An arginine stands out on one helix of our target, an ABM domain-containing protein from Alphaproteobacteria. It offers a binder both a positive charge and a long side chain to lean against, and its neighbors include a glutamate, a threonine and a patch of alanines and leucines.

The target sequence: MITEIAQIEVKPGSEKDFEAAVAKARPLFLRAKGAKGVELHKSIEKPQRYRLMVKWETLENHTVDFRGSEDFTAWRALVGPYFASPPEVEHTETVVTSAE

The starting design, a 73-residue helical minibinder: GLSREEKRRILVRNFKSYEDMMNFLRESIVKRLEGREEEMSEREERLYRIAMDLLQEAGDKFYDEMEEAFRNQ

Structure prediction before any mutation:
Amino acid sequence: MITEIAQIEVKPGSEKDFEAAVAKARPLFLRAKGAKGVELHKSIEKPQRYRLMVKWETLENHTVDFRGSEDFTAWRALVGPYFASPPEVEHTETVVTSAE
Amino acid sequence: GLSREEKRRILVRNFKSYEDMMNFLRESIVKRLEGREEEMSEREERLYRIAMDLLQEAGDKFYDEMEEAFRNQ
């Protein structure tokens, strides 16, 4: 299990429209091979900055399977116009977890 | 199949503006995700497919290329 973290800066004034577009796009992630959850986090300090958090069973579920699918193209069409700059994407592993 | 330039020309001929095309594309995607694709005509399905294929082929260049294409019509 890995977590994709996509940091997204949106154009000024597009914040609510971007959030709505992500909400409409949820099925693209929920049906994706190996996807185990999706959340969109808005930065409190920097209101135009978001982090899309997607859990994948494997790195390749994101980087090969999803990125090579028509659903990724649909995702880009839904949200791409709101990006102020290219998203910064990384993949992380949980190496320490809280007792909660 | 159609070339990238042919796809762009078809889209420019069938929409009044870049914004109208993008609204159509986003609305079409949402319709399909909500299981309402039967609301799309054959013409709309064709335009949707052309736009999606072009976006997949051009990647991030799609947006600037289409804005320019509509500006130059």

Every structure and binding effect described here is predicted, and none is measured.

In the starting model, binder helix 2 lays L25, R26, I29 and L33 across the target's nonpolar patch of L28, A74, A77 and L78. Helix 3 sets M52 and L55 against target T73 and pairs R49 with target E70. From helix 4, D60 and Y63 hold that prominent target arginine, R76. Each round changes the parent, meaning the best design so far.

Round 1 tries V30->D, a change predicted to be inconsequential for binding. The valine on helix 2 rests against target K24, and the aspartate keeps that contact while adding a salt bridge. An exposed charge pair may earn little more than it costs to pull both partners from water. The parent keeps V30.

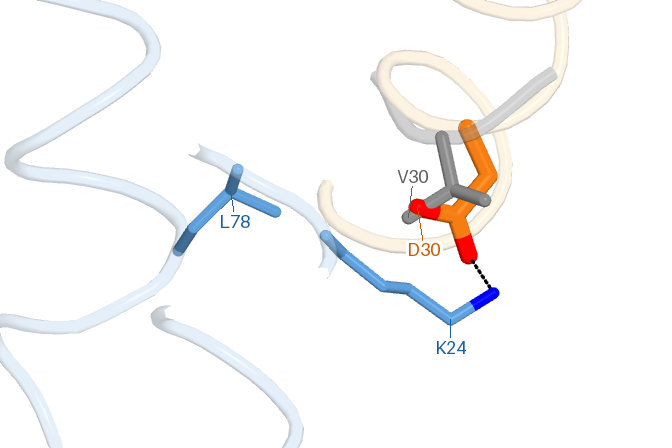
V30->D beside target K24 and L78, with the old side chain in gray, the new one in orange and target residues in blue. These views use one predicted model apiece and draw its polar contacts as dashes; a bond that most other predictions lack is treated as absent in the text.

In round 2, the L33->W/M52->T/Y63->Q variant shows reduced binding in the model. The tryptophan reaches beyond target L28 to K24 and L78, but the shorter threonine loses target A74. The glutamine gives up the tyrosine's hydrogen bond to the backbone of target R76 and lands by target S85 and P86. Binder R49 also loses its salt bridge, and no one change can be singled out.

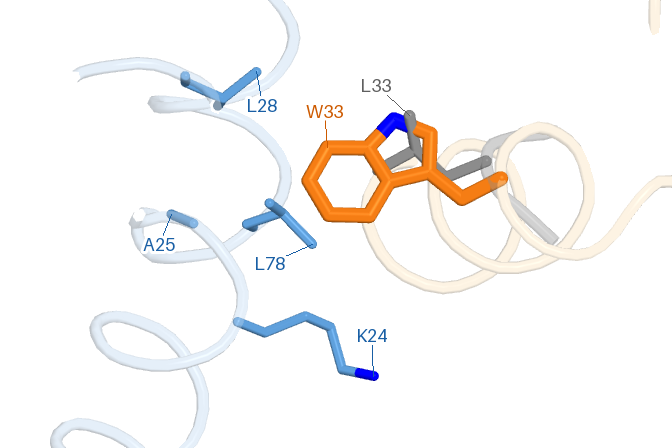
L33->W near target K24, L28 and L78, with the old binder laid onto the new pose.

Given R49->K/G59->Q in round 3, the model expects diminished binding. Lysine keeps the positive charge on helix 3 but fails to hold target E70, perhaps for want of arginine's reach. The new loop glutamine only brushes target F72, T73 and R76. The lost salt bridge is a plausible cause, though it is not tested alone.

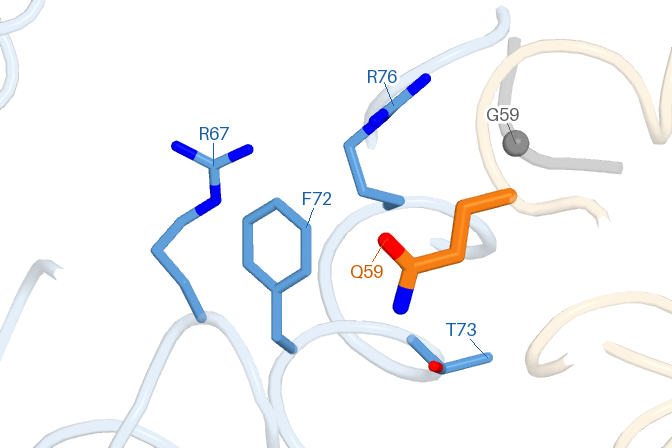
G59->Q with target R67, F72, T73 and R76.

Round 4 makes Q56->G, and the prediction is improved binding. The glutamine on helix 3 only grazes target G68, S69 and T73, and glycine retains just a faint contact with T73. Elsewhere, binder R26 gains target A77. Removing a side chain that is poorly engaged in this setting may let the binder settle better. This becomes the parent.

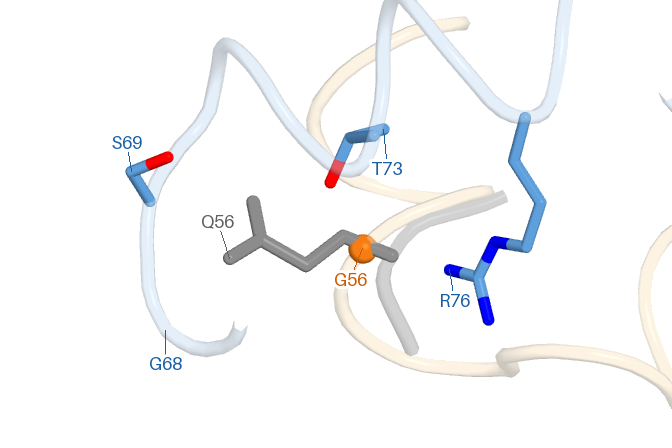
Q56->G with target G68, S69, T73 and R76.

Once round 5 introduces R13->E/L25->F/A51->P, the design becomes a tighter binder in the model. Only position 25 touches the target, where phenylalanine takes over leucine's contact with A77. Binder L33 also picks up target P27, and binder L55 picks up target R76. A broad ring plausibly suits the small alanine, but the changes on helices 1 and 3 could act indirectly, especially a helix-bending proline. All three carry forward.

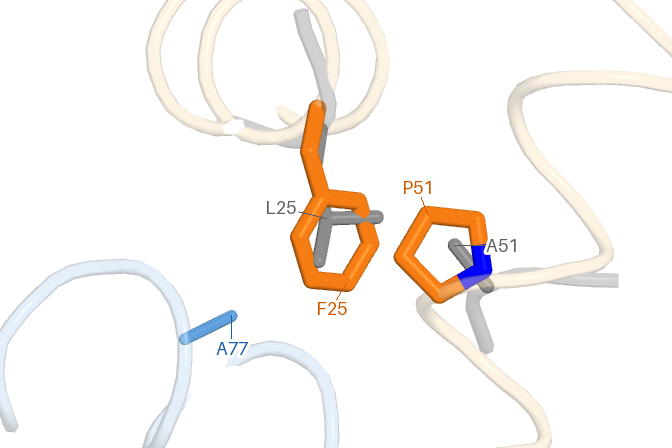
L25->F and A51->P, shown with target A77.

Round 6 tries F25->I/L33->Y/L55->S, which is predicted to be very harmful to binding. The model cannot place the binder reliably, so there are no new contacts to read. In the parent, these side chains cover target P27, L28, T73, R76 and A77. Disturbing three nonpolar contacts at once may be more than the interface can absorb.

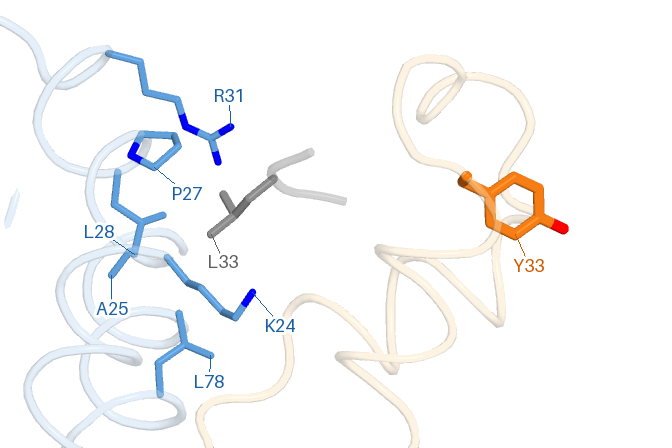
L33->Y near target P27, L28 and R31, with the variant laid onto the parent's pose.

In round 7, the R26->D/R49->G/L55->F variant shows sharply reduced predicted binding, again without a trustworthy bound structure. Aspartate lacks the long stem that binder R26 lays over target A77 and L78, and glycine cannot form a salt bridge with target E70. The phenylalanine might also crowd target T73. Any of these could contribute.

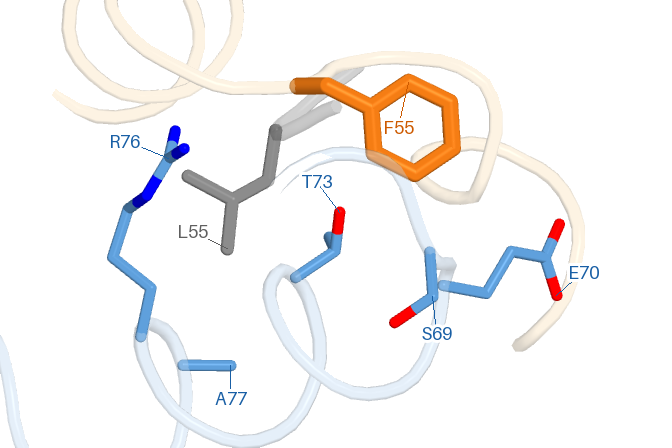
L55->F near target T73, R76 and A77, with the variant laid onto the parent's pose.

Given L55->H alone in round 8, the model expects greatly diminished binding. Leucine sits against target T73, R76 and A77, whereas histidine moves to target G68, S69 and E70, hydrogen bonding to the G68 backbone. Binder F25 loses target A77, and binder L33 loses target P27. The new polar contacts seem to come at the price of shifting the binder from its nonpolar seat.

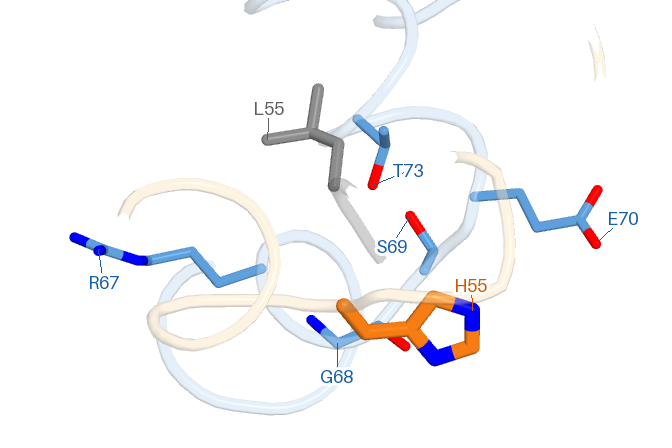
L55->H near target G68, S69, E70 and T73, with the old binder laid onto the new pose.

Round 9 makes L55->H/G56->Q, and the prediction is improved binding. This time the histidine nestles against target F72 and T73 and hydrogen bonds to T73. The restored glutamine lies along target E70 and hydrogen bonds to both T73 and the S69 backbone. Binder F25 gains target T73, although binder Y63 loses its hydrogen bond to target R76.

Only Q56 separates this variant from the one in round 8, so the glutamine appears to hold the histidine in a productive position. A residue that is better removed beside L55 proves valuable beside H55. The pair enters the parent.

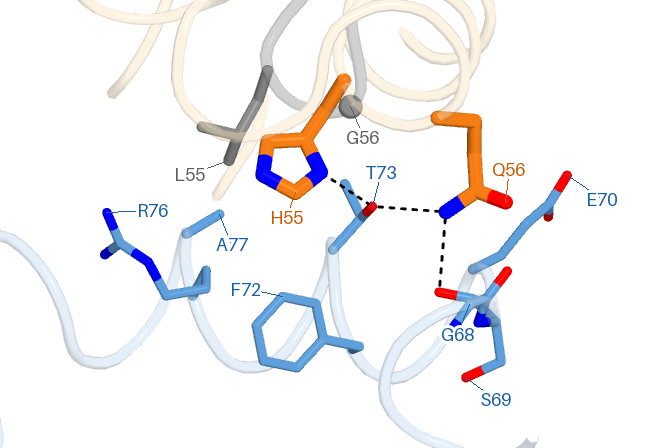
L55->H/G56->Q with target S69, E70, F72 and T73.

Once round 10 introduces R26->L/D60->F, the design becomes a much weaker binder in the model. Binder R26 spans target A77, L78 and P81, while leucine reaches only A77. On helix 4, phenylalanine touches target R76 and F83 but forfeits the aspartate's salt bridge to R76. Binder H55 loses its hydrogen bond too. Greasier side chains apparently do not replace reach and charge here.

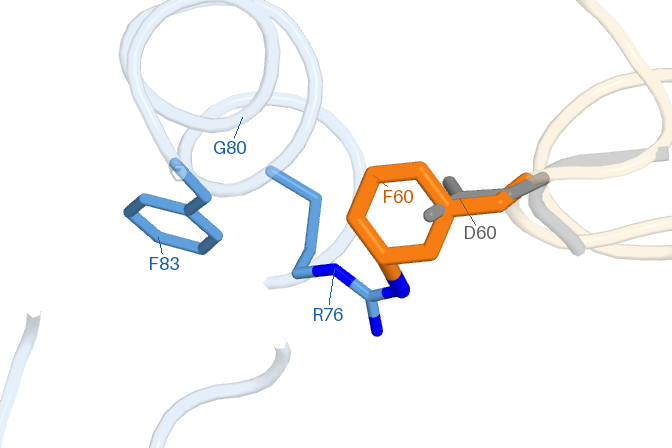
D60->F near target R76, G80 and F83, with the old binder laid onto the new pose.

Round 11 tries R49->G/Y63->I, and the computed effect on binding is very harmful. Neither new residue keeps a lasting hold on the target, so the salt bridge to target E70 and the ring against target R76 both disappear. Binder H55 also lets go of target F72 and its hydrogen bond to T73. A salt bridge between binder E34 and target K24 does not make up the difference.

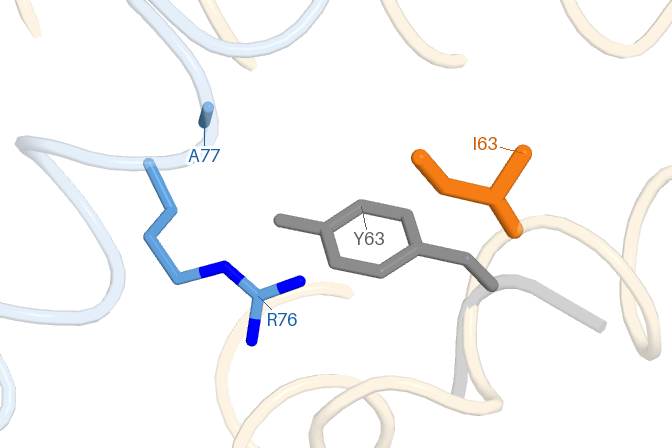
Y63->I with target R76 and A77.

In round 12, the F25->N/R49->H/M52->H variant shows greatly reduced binding in the model. Asparagine only skims target A77, where phenylalanine covers both T73 and A77. Histidine at 49 loses target E70, while histidine at 52 keeps methionine's neighbors, target E70 and T73. Lost nonpolar cover and the missing salt bridge probably both matter, and binder H55 again loses its hydrogen bond.

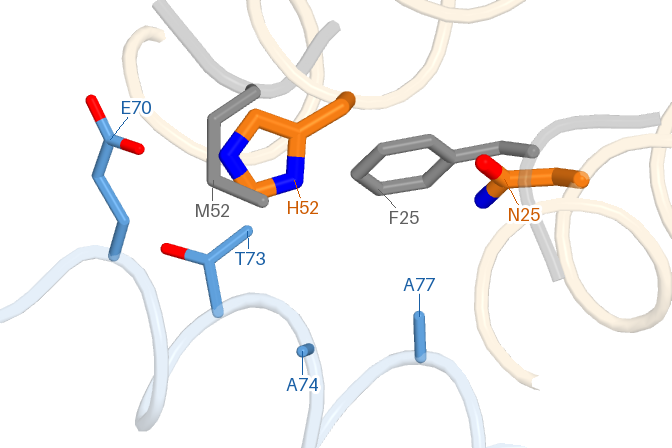
M52->H and F25->N with target E70, T73, A74 and A77.

Given M52->A in round 13, the model expects severely diminished binding and finds no dependable way to seat the binder. In the parent, the methionine stretches from helix 3 across target E70 and T73. This lone change shows that the side chain matters, most likely because it fills space that a methyl group leaves empty.

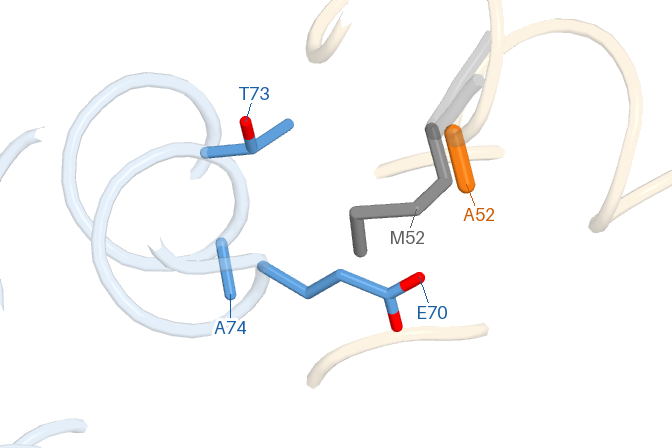
M52->A near target E70, T73 and A74, with the variant laid onto the parent's pose.

Round 14 makes I29->V/M40->I/M52->L, and the prediction is badly impaired binding. Valine still meets target A74 and L78, leucine still meets target E70 and T73, and loop position 40 stays out of the interface. Binder Q56, however, leaves target E70 and trades its hydrogen bond to T73 for one to the G68 backbone. Small differences in shape may unsettle that network, though the contacts hardly explain so large a drop.

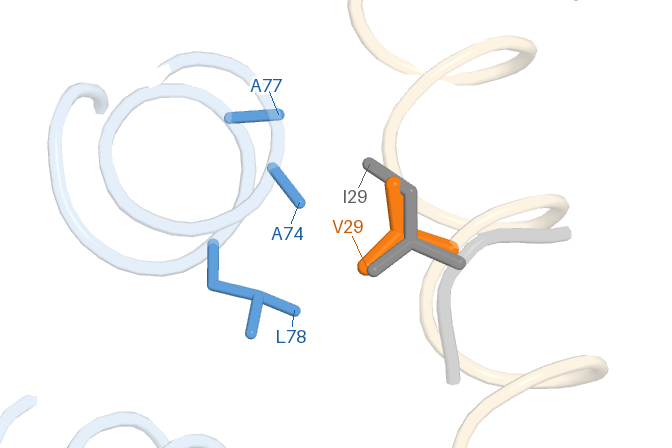
I29->V with target A74, A77 and L78.

Once round 15 introduces F25->R/R26->Y/H55->Q, the design is expected to be a far weaker binder. Arginine at 25 makes only glancing contact with target T73 and A77. Tyrosine at 26 keeps target L78 but swaps A77 and P81 for A21. Glutamine at 55 stays beside target T73 without the hydrogen bond or the F72 contact. Together they seem to loosen the grip on the middle of the site.

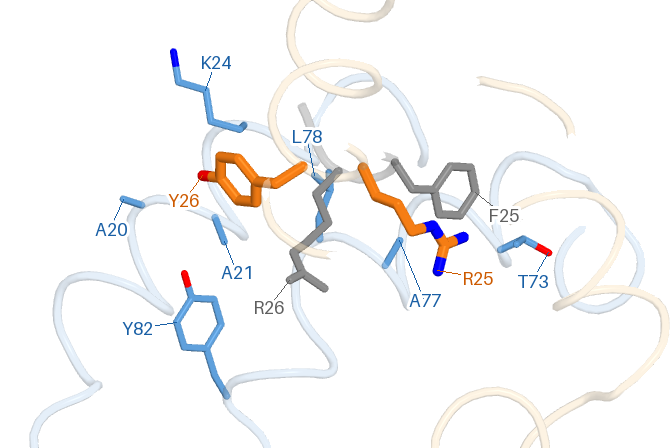
R26->Y and F25->R with target A21, T73, A77 and L78.

Round 16 tries M22->L/M52->I, which is predicted to be harmful to binding. Position 22 on helix 2 loses only a marginal contact with target A77. Isoleucine at 52 keeps target E70 but loses T73, and binder F25 slips off T73 as well. As with the other replacements at 52, methionine's long, flexible shape may be what is missing.

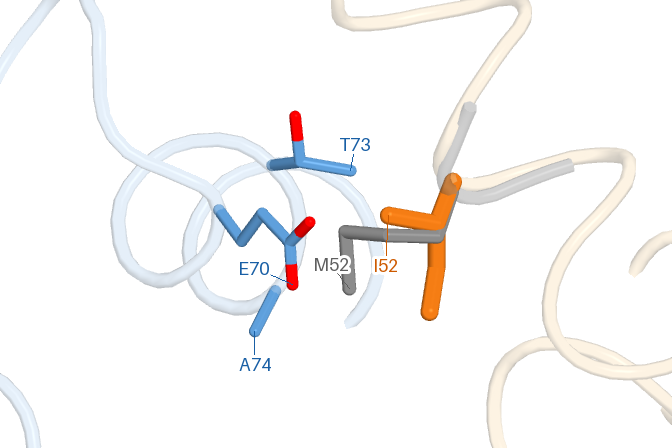
M52->I with target E70, T73 and A74.

In round 17, the I29->D/L33->E/Y63->L variant shows drastically reduced predicted binding, and no reliable complex emerges. Two carboxylates replace side chains that cover target A74, L78 and L28, where burying a charge should be costly. The aromatic ring against target R76 goes at the same time. The parent stands.

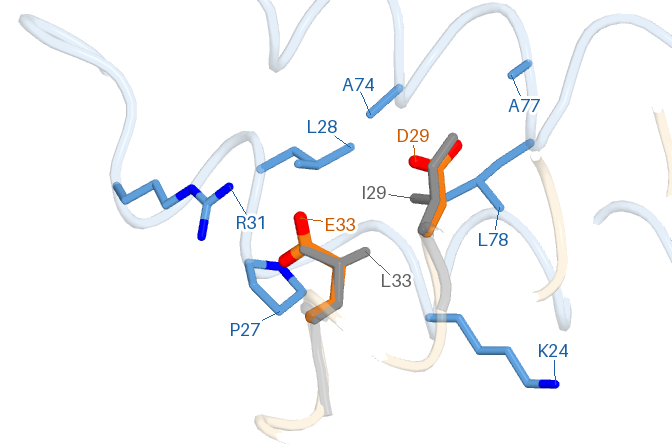
L33->E and I29->D near target L28, A74 and L78, with the variant laid onto the parent's pose.

The best design overall comes from round 9 and is predicted to bind far better than the start, with a confidently modelled interface. It carries R13->E/L25->F/A51->P/L55->H, with position 56 back at its original glutamine.

Its sequence: GLSREEKRRILVENFKSYEDMMNFFRESIVKRLEGREEEMSEREERLYRIPMDLHQEAGDKFYDEMEEAFRNQ

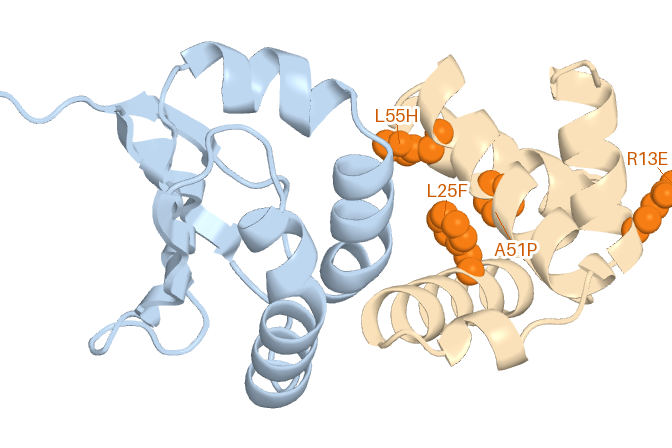
The whole final complex, with the target in pale blue, the binder in pale orange and side chains that differ from the start as orange spheres.

Against this target, the predictions favor nonpolar cover for L28, A74, A77 and L78. Binder helix 2 supplies it with a ring at 25, the long stem of R26, and aliphatic side chains at 29 and 33. Around target T73 they favor a flexible methionine at binder position 52 and the hydrogen-bonding pair H55 and Q56. On the flanks, they favor binder R49 opposite target E70, and binder D60 with the aromatic Y63 around target R76. The evidence is most direct for positions 52, 55 and 56, since the others change only in groups.

The predictions argue against shrinking binder M52, placing H55 beside a glycine at 56, putting short polar or acidic residues over the nonpolar patch, or dropping either flanking salt bridge. A new charge pair with target K24 brings no clear computed gain, so the priority is a close fit along the target helix from E70 to L78.